Interviewer: What is the target, and where does the binder sit?

Designer: It is a 4Fe-4S domain-containing protein from Clostridia. The site spans helices, strands and loops, and the binder is a helical minibinder of 68 residues.

Interviewer: The target sequence is: MENTIIKHYEVKIDYAACHAGGEILVATIKVDRDLTEILPYINALAEKAKYLSNLNWIKFNFKGFPEECKGKPWTVAIQGDTISLRPFLDKDVAKEICDECIKYINDIISRKGQITPSYKEWKQPKAIDIFKYLPKSNCKKCGLPTCMSFATKLSLDEVAIDDCPELIPDSENYQKIAEMF

The starting binder is: MSKEELQQELERLLQQFIAEGGNPFNYPLLLRMISVLVQLVDKADSEDEMKYYFSIMDPVIEMRSMMP

Predicted complex (target, then binder):
């Protein structure tokens, strides 16, 4: 069971519950095994991995093939025997990236004995804690209307700390925010 | 929107959330709640009021974070 690769899976592609900016597709993959025991190995290797063991859940960035991902990786979430991926604009691209995601997971399963697992729990920084150290100038140089909006987006991992140009990288405030991540 | 209008909208959104059984996957609802709460924090008249809005907003952000 633990070392068995995924042999059979079904892909469903649906429109996301998205408010504006057009139609975004989400892919859901139902696999033929529970992946809970594999999540710590993904947590050790994947970019921006966010692991919650009590929920049997992980979220991470998956780069797939670079041609379709110019500037932005795919976001993958796994819980139990279900994988979800977003965003897509094309069903054929979505199906291709789902197949590549399964190959990525199967490669990890196959090499499991050669990977040191990580059980690091994701601790999401609270927006109130981030806001404490922001400049509070509401200068809008980051493209957001307020520093509160920036704190919220940063907590969601939707912006980077360096997107605030008034946070100087060696400053105490920058370091306080950076260590939350 | 005025602060009073934002407070009324928050109440409506919370009532909707409760009526739907606290569905953590209604991402459009969660996003709208976050948008209203960000504005209310900006309009808060005291630190206690600001902390009250954060006490609602941070759990909603946690639910939103699970969106793939």
């Amino acid at each position: 069971m633990e070392n068995t690769i995924i042999k059979h899976y079904e892909v469903k592609i649906d429109y996301a519950a998205c408010h504006a900016g057009g139609e975004i597709l989400v892919a859901t993959i139902k696999v033929d095994r529970d992946l809970t025991e594999i999540l710590p190995y993904i947590n050790a290797l994947a970019e921006k991995a966010k692991y919650l063991s009590n929920l049997n859940w992980i979220k991470f960035n998956f780069k797939g093939f670079p041609e379709e991902c110019k500037g932005k990786p795919w976001t993958v979430a796994i819980q139990g025997d279900t994988i979800s991926l977003r965003p897509f604009l094309d069903k054929d691209v979505a199906k291709e990236i789902c197949d590549e995601c399964i190959k990525y997971i199967n490669d990890i399963i196959s090499r499991k004995g050669q990977i040191t697992p990580s059980y690091k729990e994701w601790k999401q920084p609270k927006a109130i804690d981030i806001f404490k150290y922001l400049p509070k100038s509401n200068c809008k140089k980051c493209g957001l209307p307020t520093c509160m909006s920036f704190a919220t987006k940063l907590s969601l991992d939707e912006v980077a700390i360096d997107d605030c140009p008034e946070l100087i990288p060696d400053s105490e405030n920058y370091q306080k925010i950076a260590e939350m991540f | 929107m005025s602060k009073e209008e934002l407070q009324q909208e928050l109440e409506r959104l919370l009532q909707q959330f409760i009526a739907e059984g606290g569905n953590p996957f209604n991402y459009p609802l969660l996003l709208r709640m976050i948008s209203v709460l960000v504005q209310l924090v900006d309009k808060a008249d005291s630190e206690d009021e600001m902390k009250y809005y954060f006490s609602i907003m941070d759990p909603v952000i946690e639910m939103r974070s699970m969106m793939p």

What kind of evidence do we have?

Designer: All structures and effects on binding are a prediction model's presumably reasonable guesses, not measurements.

Interviewer: Is Y27E enhancing, neutral or detrimental for affinity?

Designer: Strongly enhancing, as predicted. Tyr27, in the binder's second helix, has no stable partner, whereas glutamate forms a salt bridge with target Arg86. That charge pairing probably explains the gain, and this becomes the best design so far.

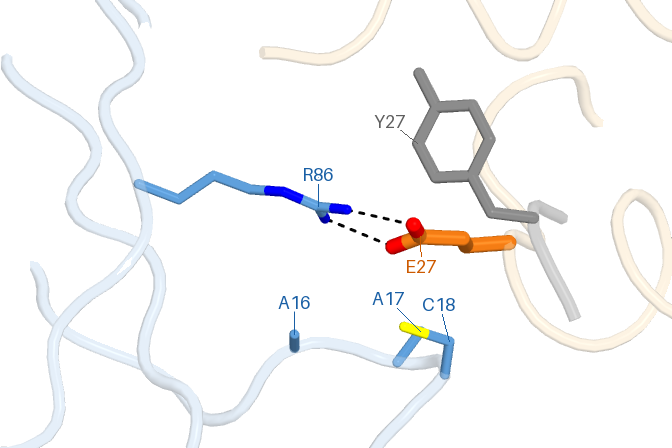
Y27E, with the old side chain gray, the new one orange, and target residues, including Ala17 and Arg86, blue. Here and below, any dashes link polar atoms that lie close in one sampled model; the text counts only contacts that most of the models share.

Interviewer: From there, does E27M strengthen or weaken the complex?

Designer: It weakens the modelled complex. Methionine is long but uncharged, and the bridge to target Arg86 disappears, which suggests that charge is what counts. Glu27 stays.

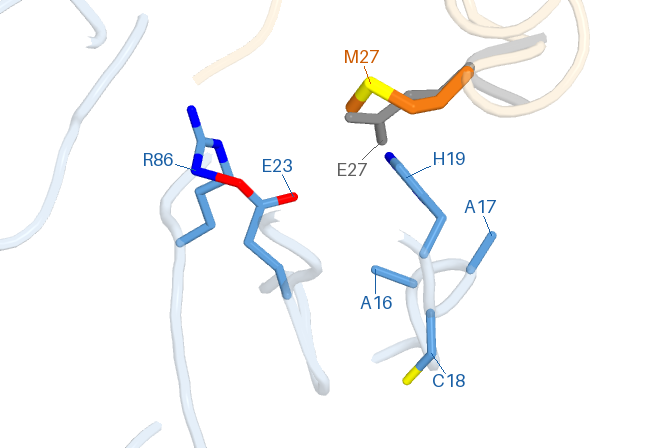
E27M near target Ala17, His19 and Arg86.

Interviewer: Does P68F make the binder less sticky?

Designer: Yes, far less, by prediction. The binder's terminal proline nestles against target Thr75, Ala77, Ser84 and Arg86, with a backbone hydrogen bond to that arginine. Phenylalanine only grazes the surface, apparently too bulky, and binder Glu27 loses its salt bridge.

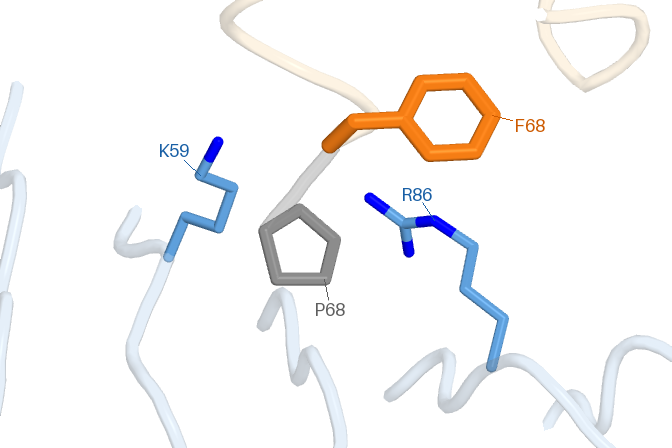
P68F near target Lys59 and Arg86, with the old binder laid onto the new pose.

Interviewer: Is D42E+D48E a downgrade from the best design so far?

Designer: No, a lateral move is expected. In the second helix, Glu42 reaches target Thr146 and Met148, hydrogen bonding to the threonine that aspartate only brushes. Position 48, in the third helix, engages nothing either way. Contacts lost elsewhere may offset the gain, and neither change is kept.

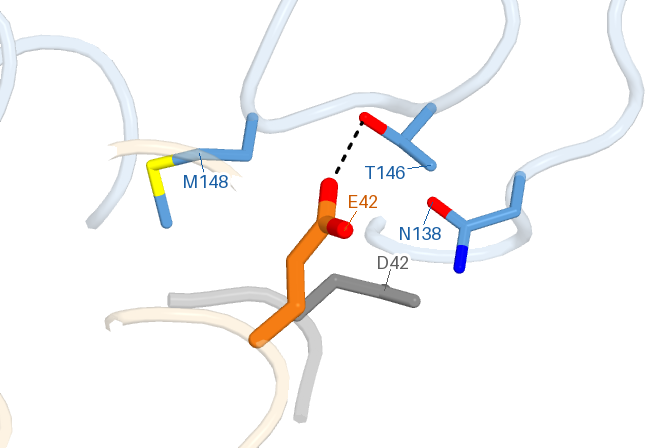
D42E beside target Asn138, Thr146 and Met148.

Interviewer: Evaluate E27W+D58Y: better binder, worse or equivalent?

Designer: A far worse predicted binder, with no reliable placement on the target. It gives up Glu27's charge and the third helix's Asp58, which hydrogen bonds to the backbone of target Ala127 and Ile128. Either loss could be responsible.

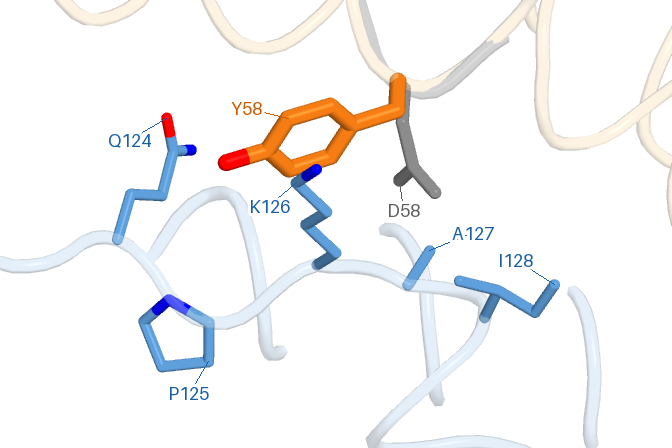
D58Y near target Lys126, Ala127 and Ile128, with the variant laid onto the earlier pose.

Interviewer: Does P68W help, hurt or do neither?

Designer: It hurts badly in the model. Tryptophan trades proline's contacts for one with target Pro87 and a backbone hydrogen bond to target Thr75, and the Glu27 bridge breaks again. Both aromatics seem too large for proline's niche.

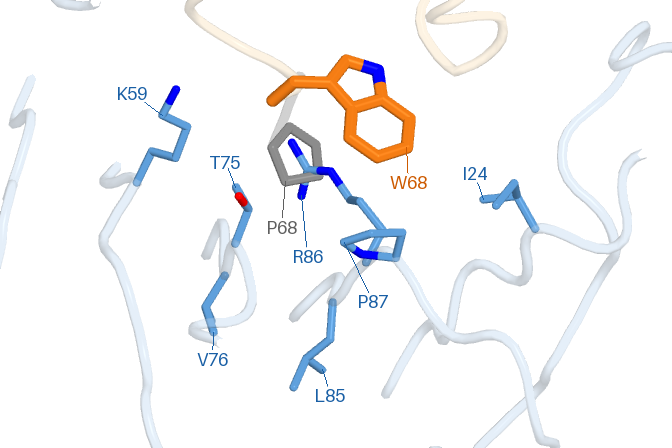
P68W among target Thr75, Arg86 and Pro87.

Interviewer: How would you classify F54I+I61Q?

Designer: As highly detrimental to computed affinity. In the third helix, Phe54 covers target Ala127, Ile128, Phe131 and Met148, while isoleucine reaches only Ile128. Gln61 swaps packing against target Thr152 and Leu156 for a hydrogen bond to Thr152's backbone. Lost hydrophobic contact is the likely cause, though the blame cannot be divided.

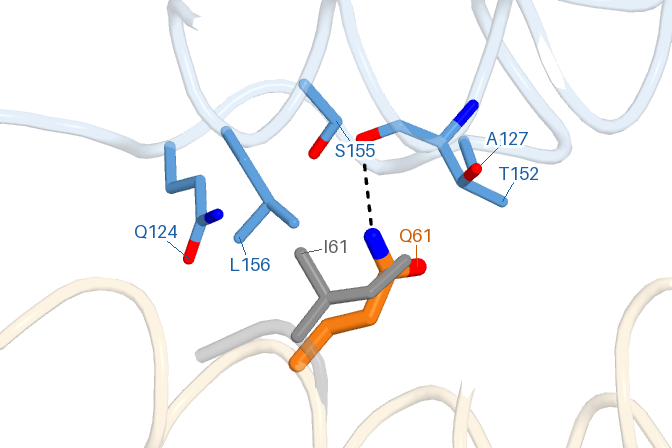
I61Q beside target Thr152, Ser155 and Leu156.

Interviewer: Is the complex stronger or weaker with L14F?

Designer: Weaker, the prediction says. Neither residue at this first-helix position holds onto the target, so direct contacts don't explain it. Binder Met50 loses touch with target Phe131, perhaps because the ring disturbs the binder's own packing.

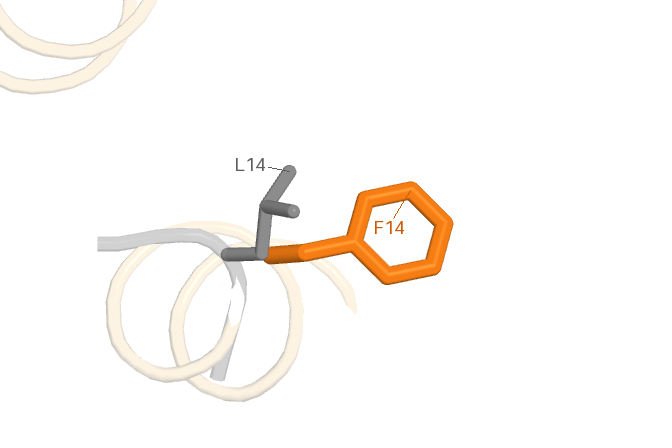
L14F, with no target residue close enough to draw.

Interviewer: With V41A, does the binder become less sticky?

Designer: No, it is predicted to be stickier. Alanine, in the second helix, keeps valine's contact with target Met148. Binder Met50 now reaches that methionine too, and binder Lys51 meets target Ile128, so the smaller side chain may let its neighbors settle closer. V41A joins Y27E in the best design so far.

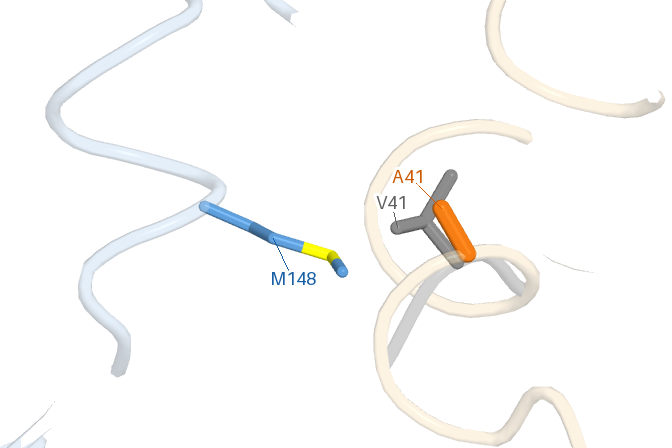
V41A beside target Met148.

Interviewer: Should M50V+M67D be considered a downgrade?

Designer: Yes, a large predicted one, and the binding position becomes uncertain. Valine shortens a third-helix side chain that lay against target Phe131 and Met148. Aspartate adds charge to the tail, where Met67's backbone bonded to target Lys59. Their effects cannot be separated.

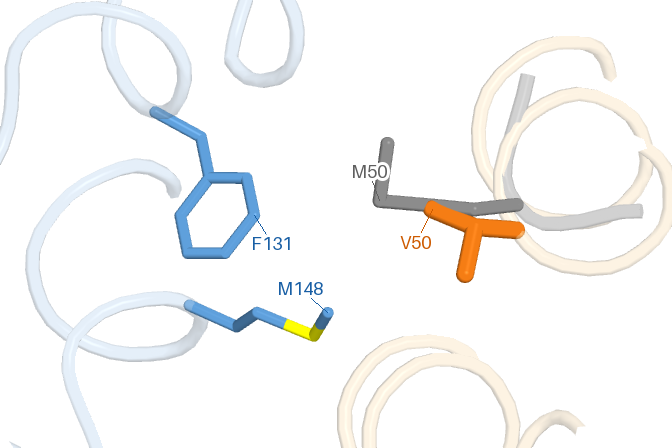
M50V beside target Phe131 and Met148.

Interviewer: Is the M57L+E62F variant better, worse or equivalent?

Designer: A better binder, as modelled. In the third helix, Glu62 hardly reaches target Gln124, whereas phenylalanine rests against target Leu52, Leu55 and Trp122, a hydrophobic patch suited to a ring. Position 57 skims target Thr152 either way. The contacts point toward Phe62, but neither change appears alone. Both are carried forward.

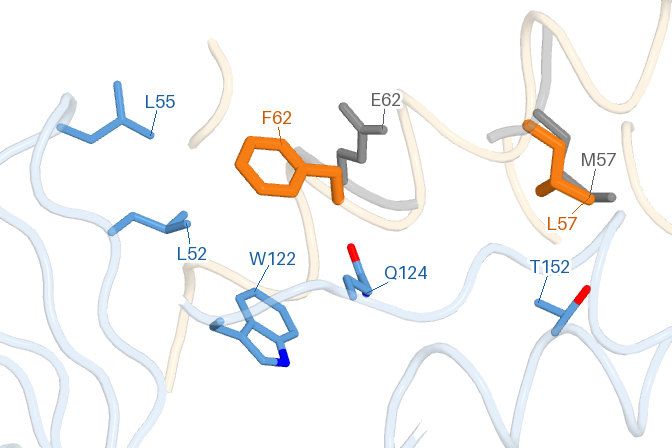
M57L+E62F with target Leu52, Leu55, Trp122 and Thr152.

Interviewer: Rate I61V: helps, hurts or neutral?

Designer: Neutral, by prediction. Valine keeps target Leu156 while letting go of Thr152 and Ser155, so a smaller hydrophobic residue seems sufficient. Ile61 stays.

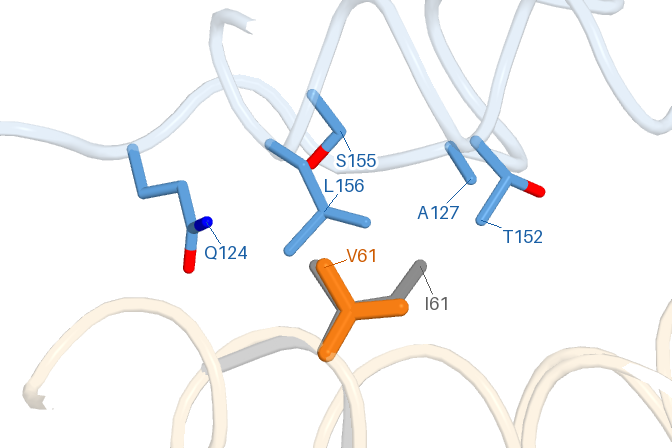
I61V near target Thr152, Ser155 and Leu156.

Interviewer: What is the effect of M67Q on affinity?

Designer: The computed effect is neutral. This tail residue bonds to target Lys59 through its backbone, which glutamine also does. The change is not kept.

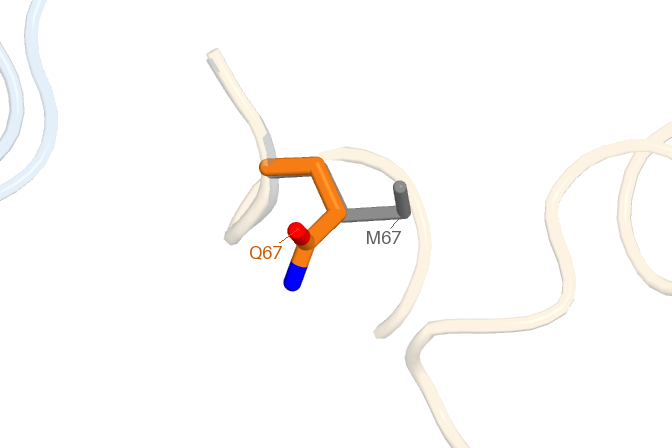
M67Q, with no target residue near enough to show.

Interviewer: Does M66I strengthen or weaken the complex?

Designer: Neither, in the model. At the third helix's end, isoleucine still touches target Trp57, but loses methionine's backbone bond to it and the contact with target Leu55. The remaining packing may be enough. Met66 is retained.

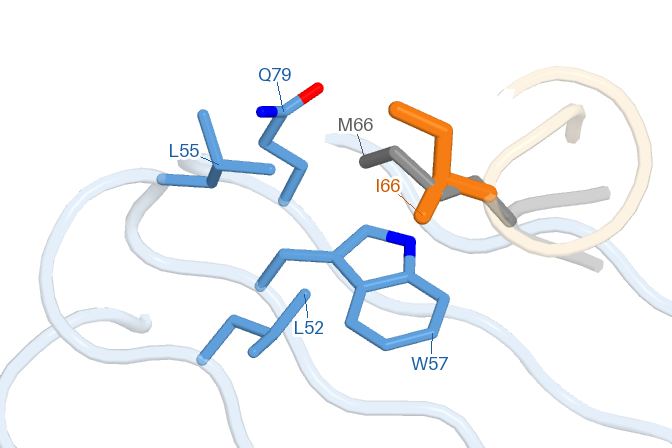
M66I beside target Leu55 and Trp57.

Interviewer: Is the binder less sticky with R64K?

Designer: No, it is expected to be about as sticky. Both third-helix residues lean on target Leu156 and put a positive charge near target Arg86, so the chemistry hardly changes. Arg64 stays.

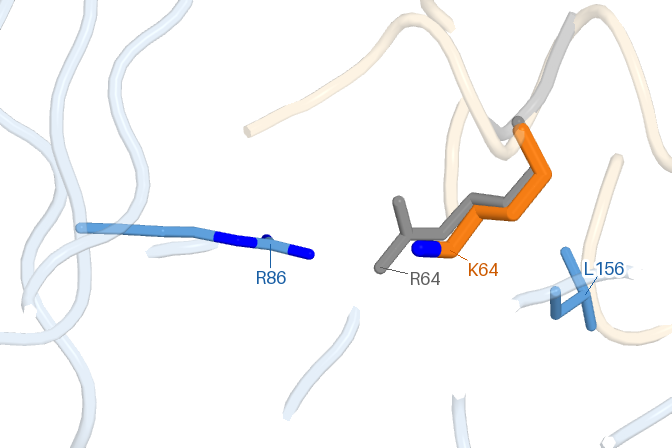
R64K with target Arg86 and Leu156.

Interviewer: Would L57S+M66F be a step down?

Designer: Yes, a predicted downgrade. Phe66 keeps methionine's contacts with target Leu55 and Trp57, while Ser57 loses a faint touch on target Thr152. Binder Phe54 and Asp58 also shed contacts. Serine might unsettle their helix, but Phe66 could contribute too.

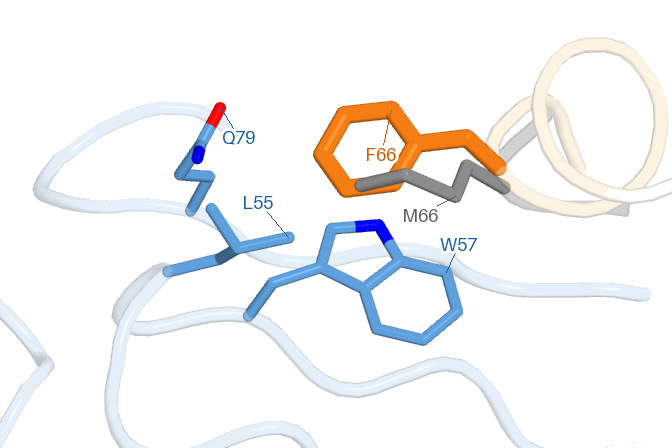
M66F near target Leu55, Trp57 and Gln79.

Interviewer: Does D42L give a better, worse or equivalent binder?

Designer: A far worse one by prediction, with no dependable bound arrangement. Asp42 rested against target Thr146. Since glutamate is tolerated in the earlier pair, this position may need a polar or acidic group, though that contact alone hardly explains so large a drop.

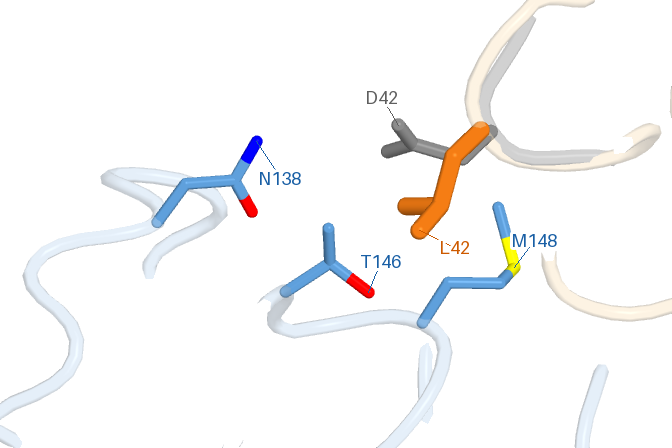
D42L near target Asn138, Thr146 and Met148, with the variant laid onto the earlier pose.

Interviewer: Which design is best overall?

Designer: Y27E+V41A+M57L+E62F, predicted to bind far better than the start. Its sequence is: MSKEELQQELERLLQQFIAEGGNPFNEPLLLRMISVLVQLADKADSEDEMKYYFSILDPVIFMRSMMP

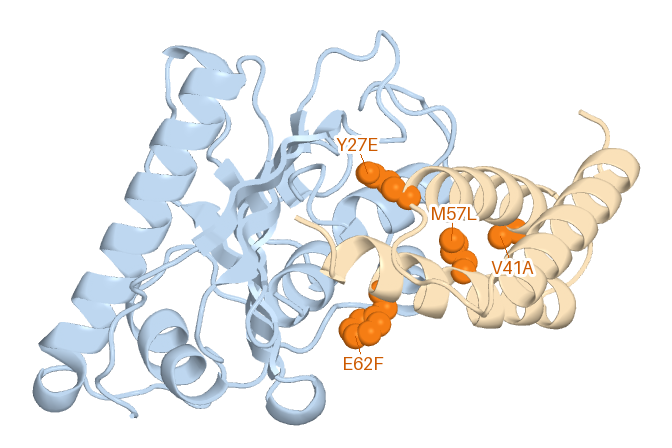
The final complex, with the target pale blue, the binder pale orange, and side chains that differ from the start as orange spheres.

Interviewer: What does this target want from a binder?

Designer: The predictions favor glutamate at binder position 27 to pair with target Arg86, a compact proline at 68 against the strands, and a small alanine at 41 beside target Met148. Single changes support each of these.

Paired changes suggest, less firmly, Phe54 and Met50 on the patch around target Phe131 and Met148, Asp58 against the backbone of target Ala127 and Ile128, and Phe62 on target Leu52, Leu55 and Trp122. Binder position 61 appears to want a hydrophobic side chain, with valine sufficient, and Lys64, Ile66 and Gln67 are each tolerated.

The predictions argue against large aromatics at 68, phenylalanine at 14, leucine at 42, and removing the negative charge at 27.